Target, a YidB family protein from Rhodomicrobium (possibly a single domain of it): MGHSDNPAESIVKGFIQEQGGVSGLISKFEKEGLGPIVRSWVGKDEKQPISAGQIHRALGFETLQKLGAKVGLSADATAEALSELLPNTVGTLTAGGATRARWDWRY

Starting design, an 88-residue minibinder: SPEMIELLQIKRFLLEMREDLKMNLMRIKRKREELRRELAEAGNEDEELEEKLRKVEERIRQLRNAIRFVEGMLRFVEEEMEEVERSQ

A model of the two together, with the target as the first chain:
């Protein structure tokens, strides 16, 4: 009964799922010409940086506003936060999310 | 419980992210103070130092906002962990 029936997901994990998972997120960035940057986050190569402006172009104001509201940030502040957080978060999810048998999730 | 194990893993990940962000923030703040001293010694008339300072200030904002984001997520996770404990 109540909201606790659904297992809690992390805000970032839930956000990525709303975008269609990591592949959906990559597709959004590729549409804006940012594919090489996002692909650098998935492998073991050095992760390329992304700017808040590029985040705004790929995700849009409404998406950023909704995500930011969950943590008390504006859309602009959220874009700045994601520019710092997404490279490592995507790298971690793609390294660990493919299989439970791998012990390399710390990347 | 499986729910608690997942929440602990998420919390550990978020704590590690926060520590990394805080360390980076401390390092860049030291760079900011270094640049401020250099600019003052140049009489506040060095365009290259002014540009470096603007970039450092932007970096500080990005790191502060990332820390706020992670701390918001930590609060959410900690509240969920308390609910799970109360339901046992």
């Amino acid at each position: 009964m109540g909201h606790s029936d659904n297992p809690a997901e992390s805000i970032v994990k839930g956000f990525i799922q709303e975008q269609g998972g990591v592949s959906g997120l990559i597709s959004k960035f590729e549409k804006e010409g940012l594919g090489p940057i996002v692909r650098s986050w998935v492998g073991k190569d050095e992760k390329q940086p992304i700017s808040a402006g590029q985040i705004h172009r790929a995700l849009g104001f409404e998406t950023l506003q909704k995500l930011g509201a969950k943590v008390g940030l504006s859309a602009d502040a959220t874009a700045e936060a994601l520019s710092e957080l997404l490279p490592n978060t995507v790298g971690t999810l793609t390294a660990g999310g493919a299989t439970r048998a791998r012990w390399d999730w710390r990347y | 419980s499986p729910e608690m194990i997942e929440l602990l893993q998420i919390k550990r990940f978020l704590l590690e992210m926060r520590e990394d962000l805080k360390m980076n923030l401390m390092r860049i703040k030291r760079k900011r103070e270094e640049l401020r001293r250099e600019l003052a010694e140049a009489g506040n008339e060095d365009e290259e130092l002014e540009e470096k300072l603007r970039k450092v200030e932007e970096r500080i904002r990005q790191l502060r906002n990332a820390i706020r984001f992670v701390e918001g997520m930590l609060r959410f996770v900690e509240e969920e962990m308390e609910e799970v404990e109360r339901s046992q």

The site comprised a nonpolar patch on the target's helices (Ile11, Val12, Leu67, Val71, Ala81 and Leu85, with loop residue Leu73), flanked by acidic Glu80 and Glu84 and bordered by loops near both termini. The starting binder engaged it mainly through helix 2, with Phe69 on the patch and Arg59 in a salt bridge to the target's Glu84. All structures and binding effects described here were computed, not measured in a laboratory.

## Trial 1

L21I+R68K+F69L+E80A came out far behind the starting template in the prediction. The binder's Phe69 had covered much of the nonpolar patch, its Arg68 had touched target Leu73, and its Leu21 target Glu84; its own Glu80 had no stable contact. The variant could not be docked reliably. Losing the broad aromatic ring may have mattered, but no mutation here was tested alone.

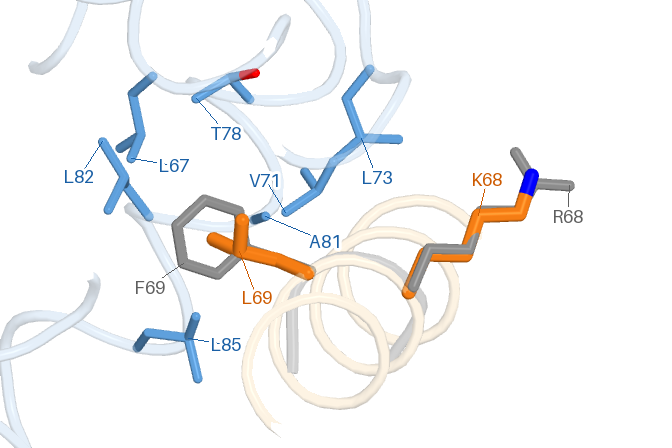
F69L and R68K near target Leu67, Val71, Leu73, Ala81 and Leu85, with old side chains in gray, new ones in orange and target residues in blue. Dashes in these pictures mark polar contacts in a single prediction; a bond that most other predictions lack is treated as absent in the text.

## Trial 2

R68N gave a poorer predicted binder. Arg68 had rested against the target's Leu73, and with asparagine the binding mode became uncertain. Arginine's long aliphatic stem probably offered leucine a surface that a short, polar amide could not.

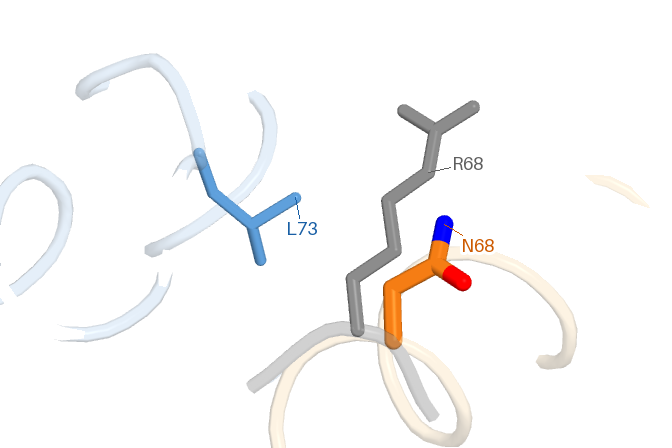
R68N beside target Leu73.

## Trial 3

R12V+A66S+V70I+G72Y was expected to reduce affinity greatly, and no dependable complex emerged. Binder Ala66 had sat against target Ala81, Glu84 and Leu85, Gly72 had grazed target Val71, and the other two positions lacked steady contacts. A hydroxyl at 66 or a bulky ring at 72 could have disturbed the fit, though their effects were not separable.

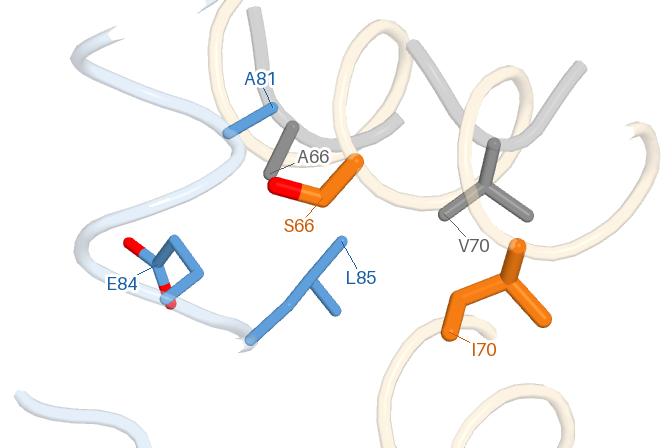
A66S and V70I, with target Ala81, Glu84 and Leu85.

## Trial 4

E3L left predicted affinity essentially unchanged and was not kept. Neither side chain at this position, near the start of helix 1, engaged the target.

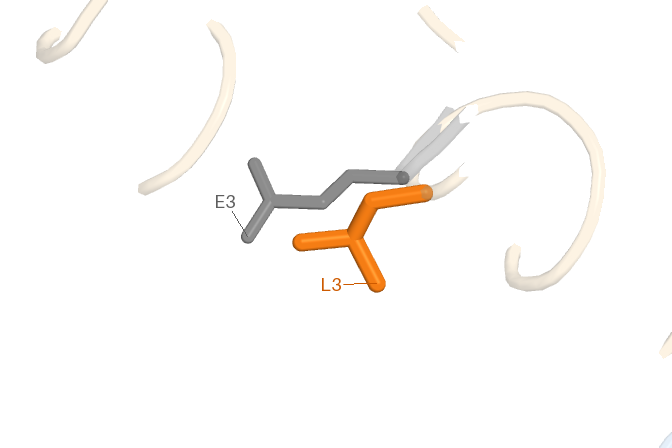
E3L, with the old binder laid onto the new pose and no target residue close enough to draw.

## Trial 5

A66V came out behind in the prediction, with the binder's placement left in doubt. Alanine's methyl group had fitted against target Ala81, Glu84 and Leu85. Since valine is also nonpolar, the likely difficulty was its branched bulk where the helices approached closely.

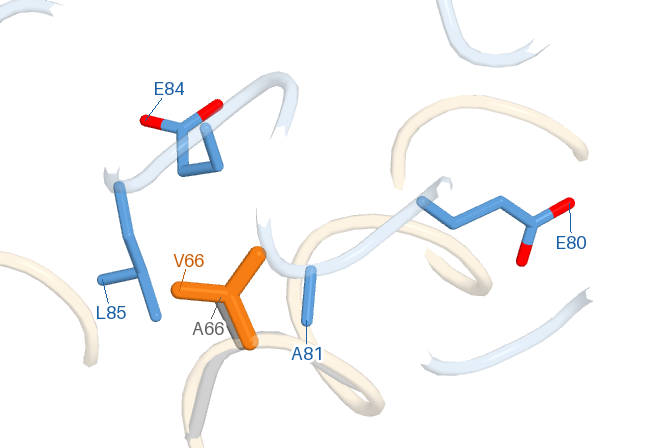
A66V laid onto the earlier design's pose, with target Glu80, Ala81, Glu84 and Leu85.

## Trial 6

A66H+M73L produced a much poorer predicted binder, without a trustworthy pose. Histidine put a ring in Ala66's place against target Ala81, Glu84 and Leu85, while leucine shortened the methionine that had reached target Ile11. Crowding at 66 would agree with trial 5, but M73L may also have contributed.

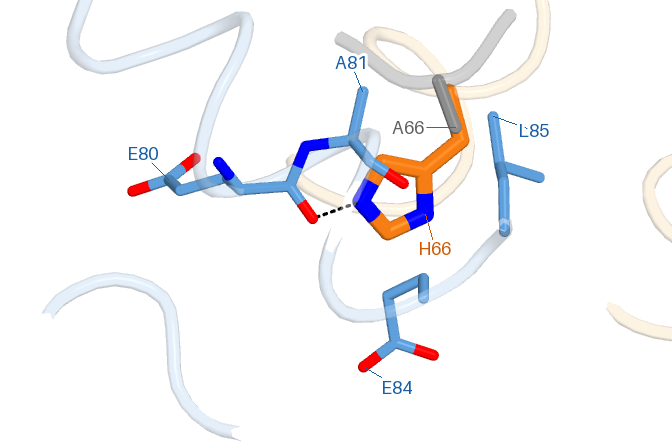
A66H near target Glu80, Ala81, Glu84 and Leu85.

## Trial 7

F13Q was expected to enhance affinity, and the variant became the template. Phe13, on binder helix 1, had made no consistent contact, and glutamine only brushed the target's Arg100. So slight a contact did not explain the gain, although a polar group may have suited this peripheral position better than an aromatic ring.

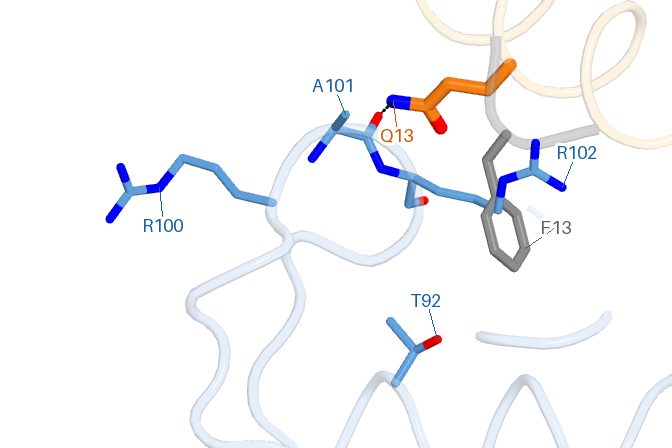
F13Q with target Thr92, Arg100, Ala101 and Arg102.

## Trial 8

D20E finished level with the template in the prediction and was not retained. It lengthened an acidic side chain on helix 1, but neither version held a contact with the target.

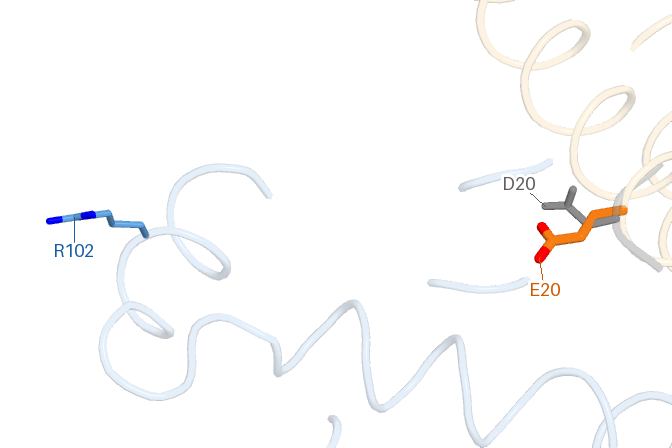
D20E near target Arg102.

## Trial 9

With A66Q+F69M, a large reduction in affinity was expected. Gln66 touched target Ala81 as well as Glu84 and Leu85. Met69 kept target Leu67, Leu73 and Leu85 and reached Leu82, but lost Val12, Val71 and Ala81. The binder shifted, breaking Arg59's salt bridge to target Glu84 and bringing its Glu58 near the like-charged target Glu80. Extra bulk at 66, poorer coverage at 69, or both could have been responsible.

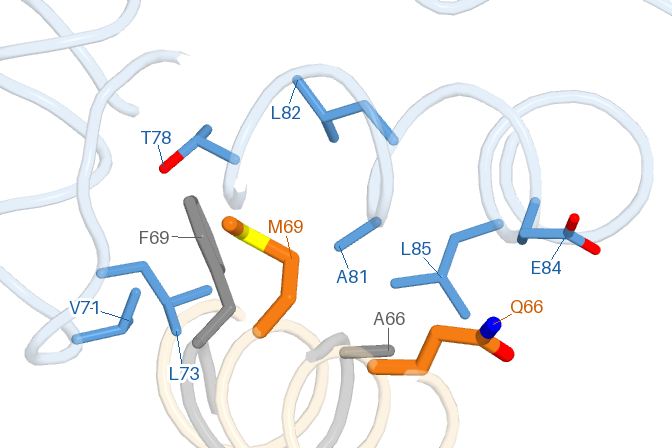
F69M and A66Q among target Val71, Leu73, Ala81, Leu82, Glu84 and Leu85.

## Trial 10

D20Y+E58I made no appreciable difference to predicted affinity, so the template stood. Tyr20 just reached target Asn88, while Ile58 gave up glutamate's faint contacts with target Ser51, Ala52 and Glu80. Binder Arg61 newly leaned on target Glu80, without evident net benefit.

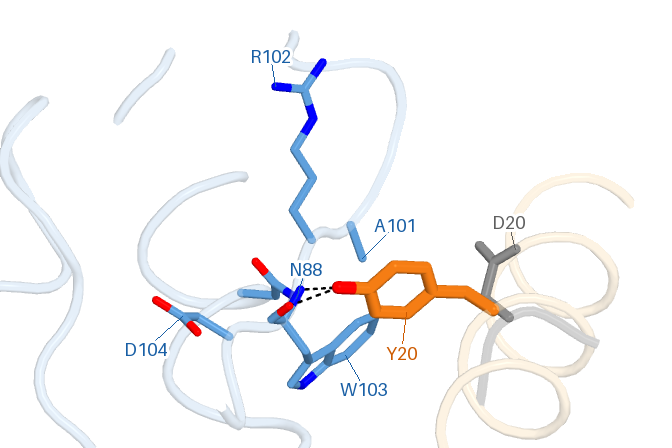
D20Y with target Asn88, Arg102, Trp103 and Asp104.

## Trial 11

F76K yielded a better predicted binder and was carried forward. On helix 2, phenylalanine had skimmed target Pro7 and Ala8, whereas lysine lay marginally against target Lys70. These contacts did not account for the improvement. As in trial 7, a polar residue replaced a poorly engaged phenylalanine, perhaps suiting an exposed position.

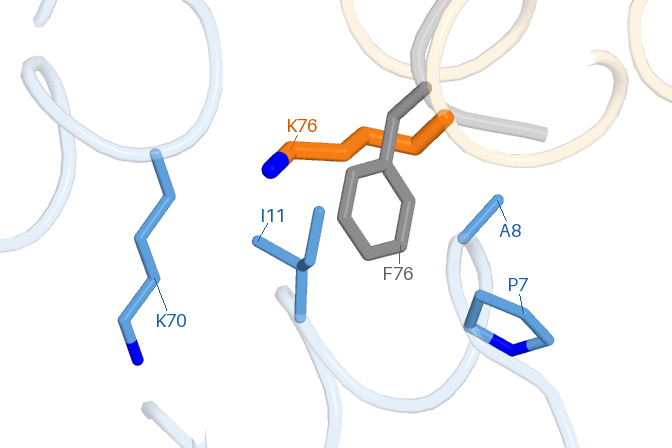
F76K with target Pro7, Ala8, Ile11 and Lys70.

## Trial 12

M17F was predicted to bind about as well as the template and was set aside. Binder Met17 lay against Trp103 and Trp105 in the target's C-terminal tail. Phenylalanine kept Trp103 and traded Trp105 for Leu85, apparently an even nonpolar exchange. Binder Asn65 also lost its hydrogen bond to target Glu80.

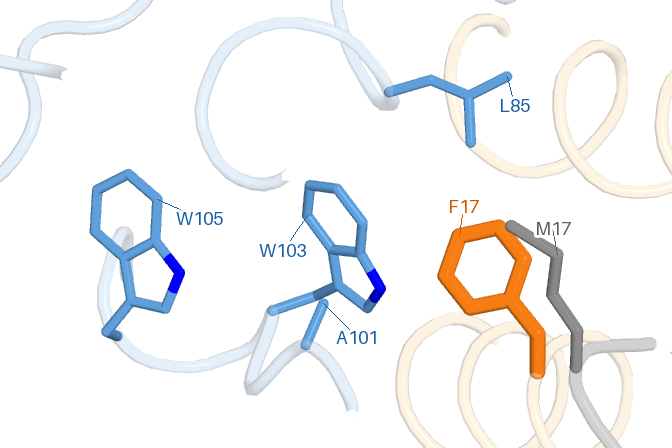
M17F with target Leu85, Trp103 and Trp105.

## Trial 13

N65A was neutral in the prediction, and asparagine stayed. Alanine still touched target Glu80 and Ala81 but lost Ala77 and the hydrogen bond to Glu80, while binder Leu21 gained target Trp105. The hydrogen bond therefore appeared dispensable.

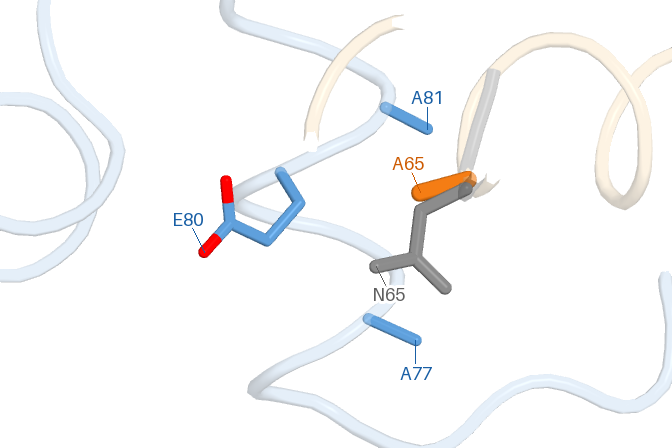
N65A with target Ala77, Glu80 and Ala81.

## Trial 14

N24G+Q62R came out ahead in the prediction and became the template. Arg62 preserved glutamine's hydrogen bond to target Ser83, packed against Glu80 and Glu84, and formed a salt bridge with Glu84, a good match for this acidic edge. Gly24 gave up asparagine's contact with target Trp103 and only grazed Trp105.

Binder Arg27 and Leu63 now also met Trp105, and Arg59 hydrogen-bonded to the backbone of target Asp104, although Leu21 left target Glu84 and Ile10 left target Asn6. Glycine may have made room for the tail, but neither mutation was isolated.

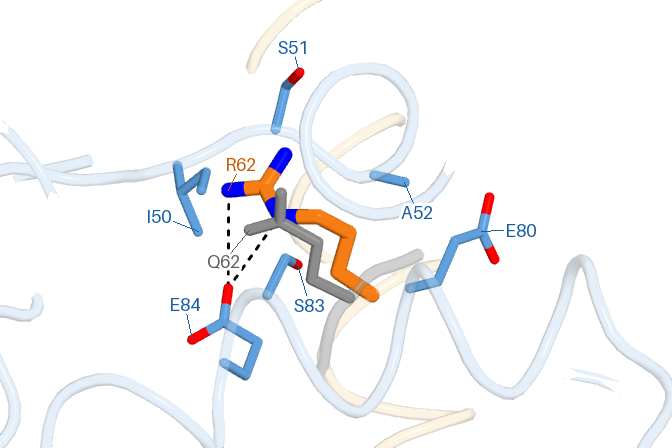
Q62R with target Ile50, Glu80, Ser83 and Glu84.

## Trial 15

N65R was expected to reduce affinity, and the template was unchanged. Arginine kept the contacts with target Ala77, Glu80 and Ala81 and turned the Glu80 hydrogen bond into a salt bridge, while binder Arg59 gained packing against target Glu84. However, binder Arg68 lost target Leu73, and Arg75 lost a hydrogen bond to the backbone of target Val71. The larger side chain may have unsettled the neighbouring stretch of helix 2.

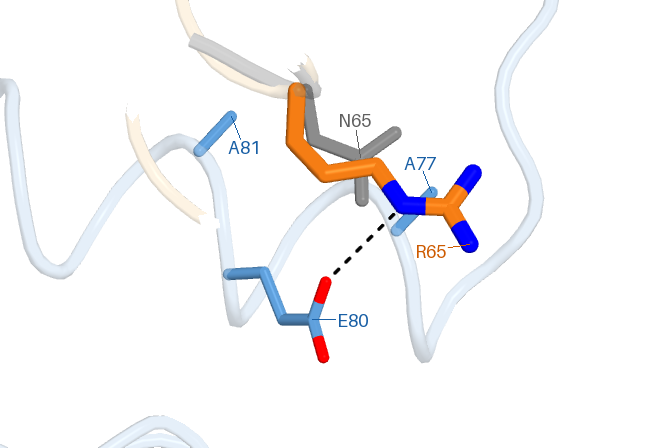
N65R with target Ala77, Glu80 and Ala81.

## Trial 16

D20E+R27H+I28M+R68M gave a better predicted binder and was adopted. Asp20 had simply touched target Trp103; Glu20 added salt bridges to target Arg100 and Arg102 and a hydrogen bond to the Trp103 backbone. His27, Met28 and Met68 kept their predecessors' target partners: Trp105, Trp105 with Tyr107, and Leu73, respectively.

Binder Met17 gained target Arg100, while Asn65 lost its hydrogen bond to target Glu80 and Ala66 its contact with target Ala81. D20E had been neutral in trial 8, so any benefit from it probably depended on the changed surroundings, and it cannot be credited alone.

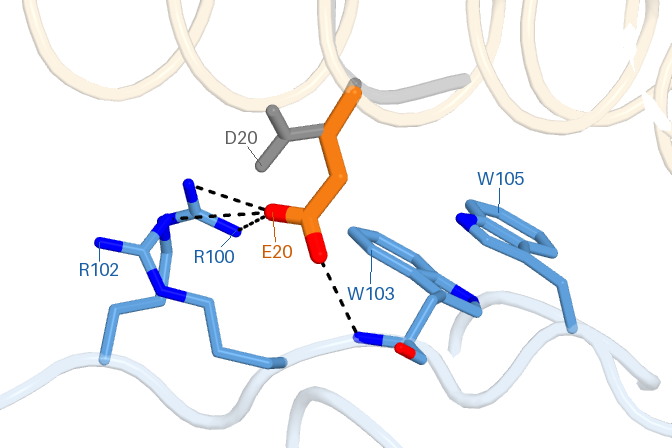
D20E with target Arg100, Arg102, Trp103 and Trp105.

## Final design

The best design came from trial 16 and carried F13Q+D20E+N24G+R27H+I28M+Q62R+R68M+F76K. It came out far ahead of the start in the prediction, with a confidently modelled interface.

Final sequence: SPEMIELLQIKRQLLEMREELKMGLMHMKRKREELRRELAEAGNEDEELEEKLRKVEERIRRLRNAIMFVEGMLRKVEEEMEEVERSQ

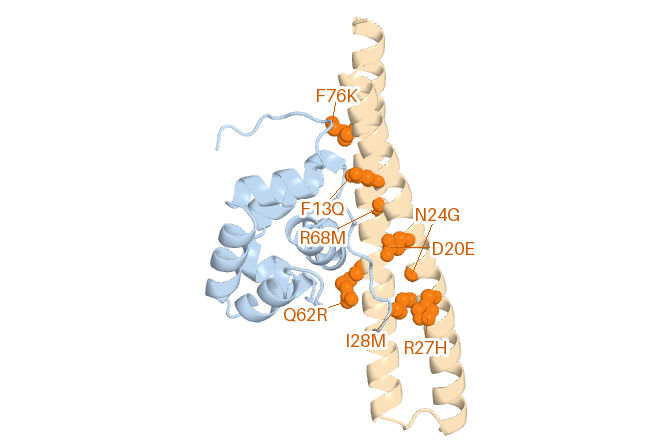
The final complex, with the target in pale blue, the binder in pale orange and side chains differing from the start as orange spheres.

## What the predictions favor

On binder helix 2, the predictions favored Phe69 across the target's nonpolar patch, a small alanine at 66, and a long side chain at 68 to reach target Leu73. Met73 covered target Ile11 and Val12. Support for positions 69 and 73 rested on contacts and combined mutations only. Arginines at 59, 61 and 62 complemented the target's Glu80 and Glu84, whereas position 65 accepted the smaller asparagine or alanine.

On helix 1, the favored design met the target's tail with Glu20 against Arg100 and Arg102, and with Met17, Leu21, His27, Met28 and Lys31 along Trp103, Trp105 and Tyr107. Polar residues were preferred at binder positions 13 and 76. The predictions argued against added bulk at 66, a short polar residue at 68, phenylalanine at those two peripheral positions, and arginine at 65, despite the salt bridge it formed.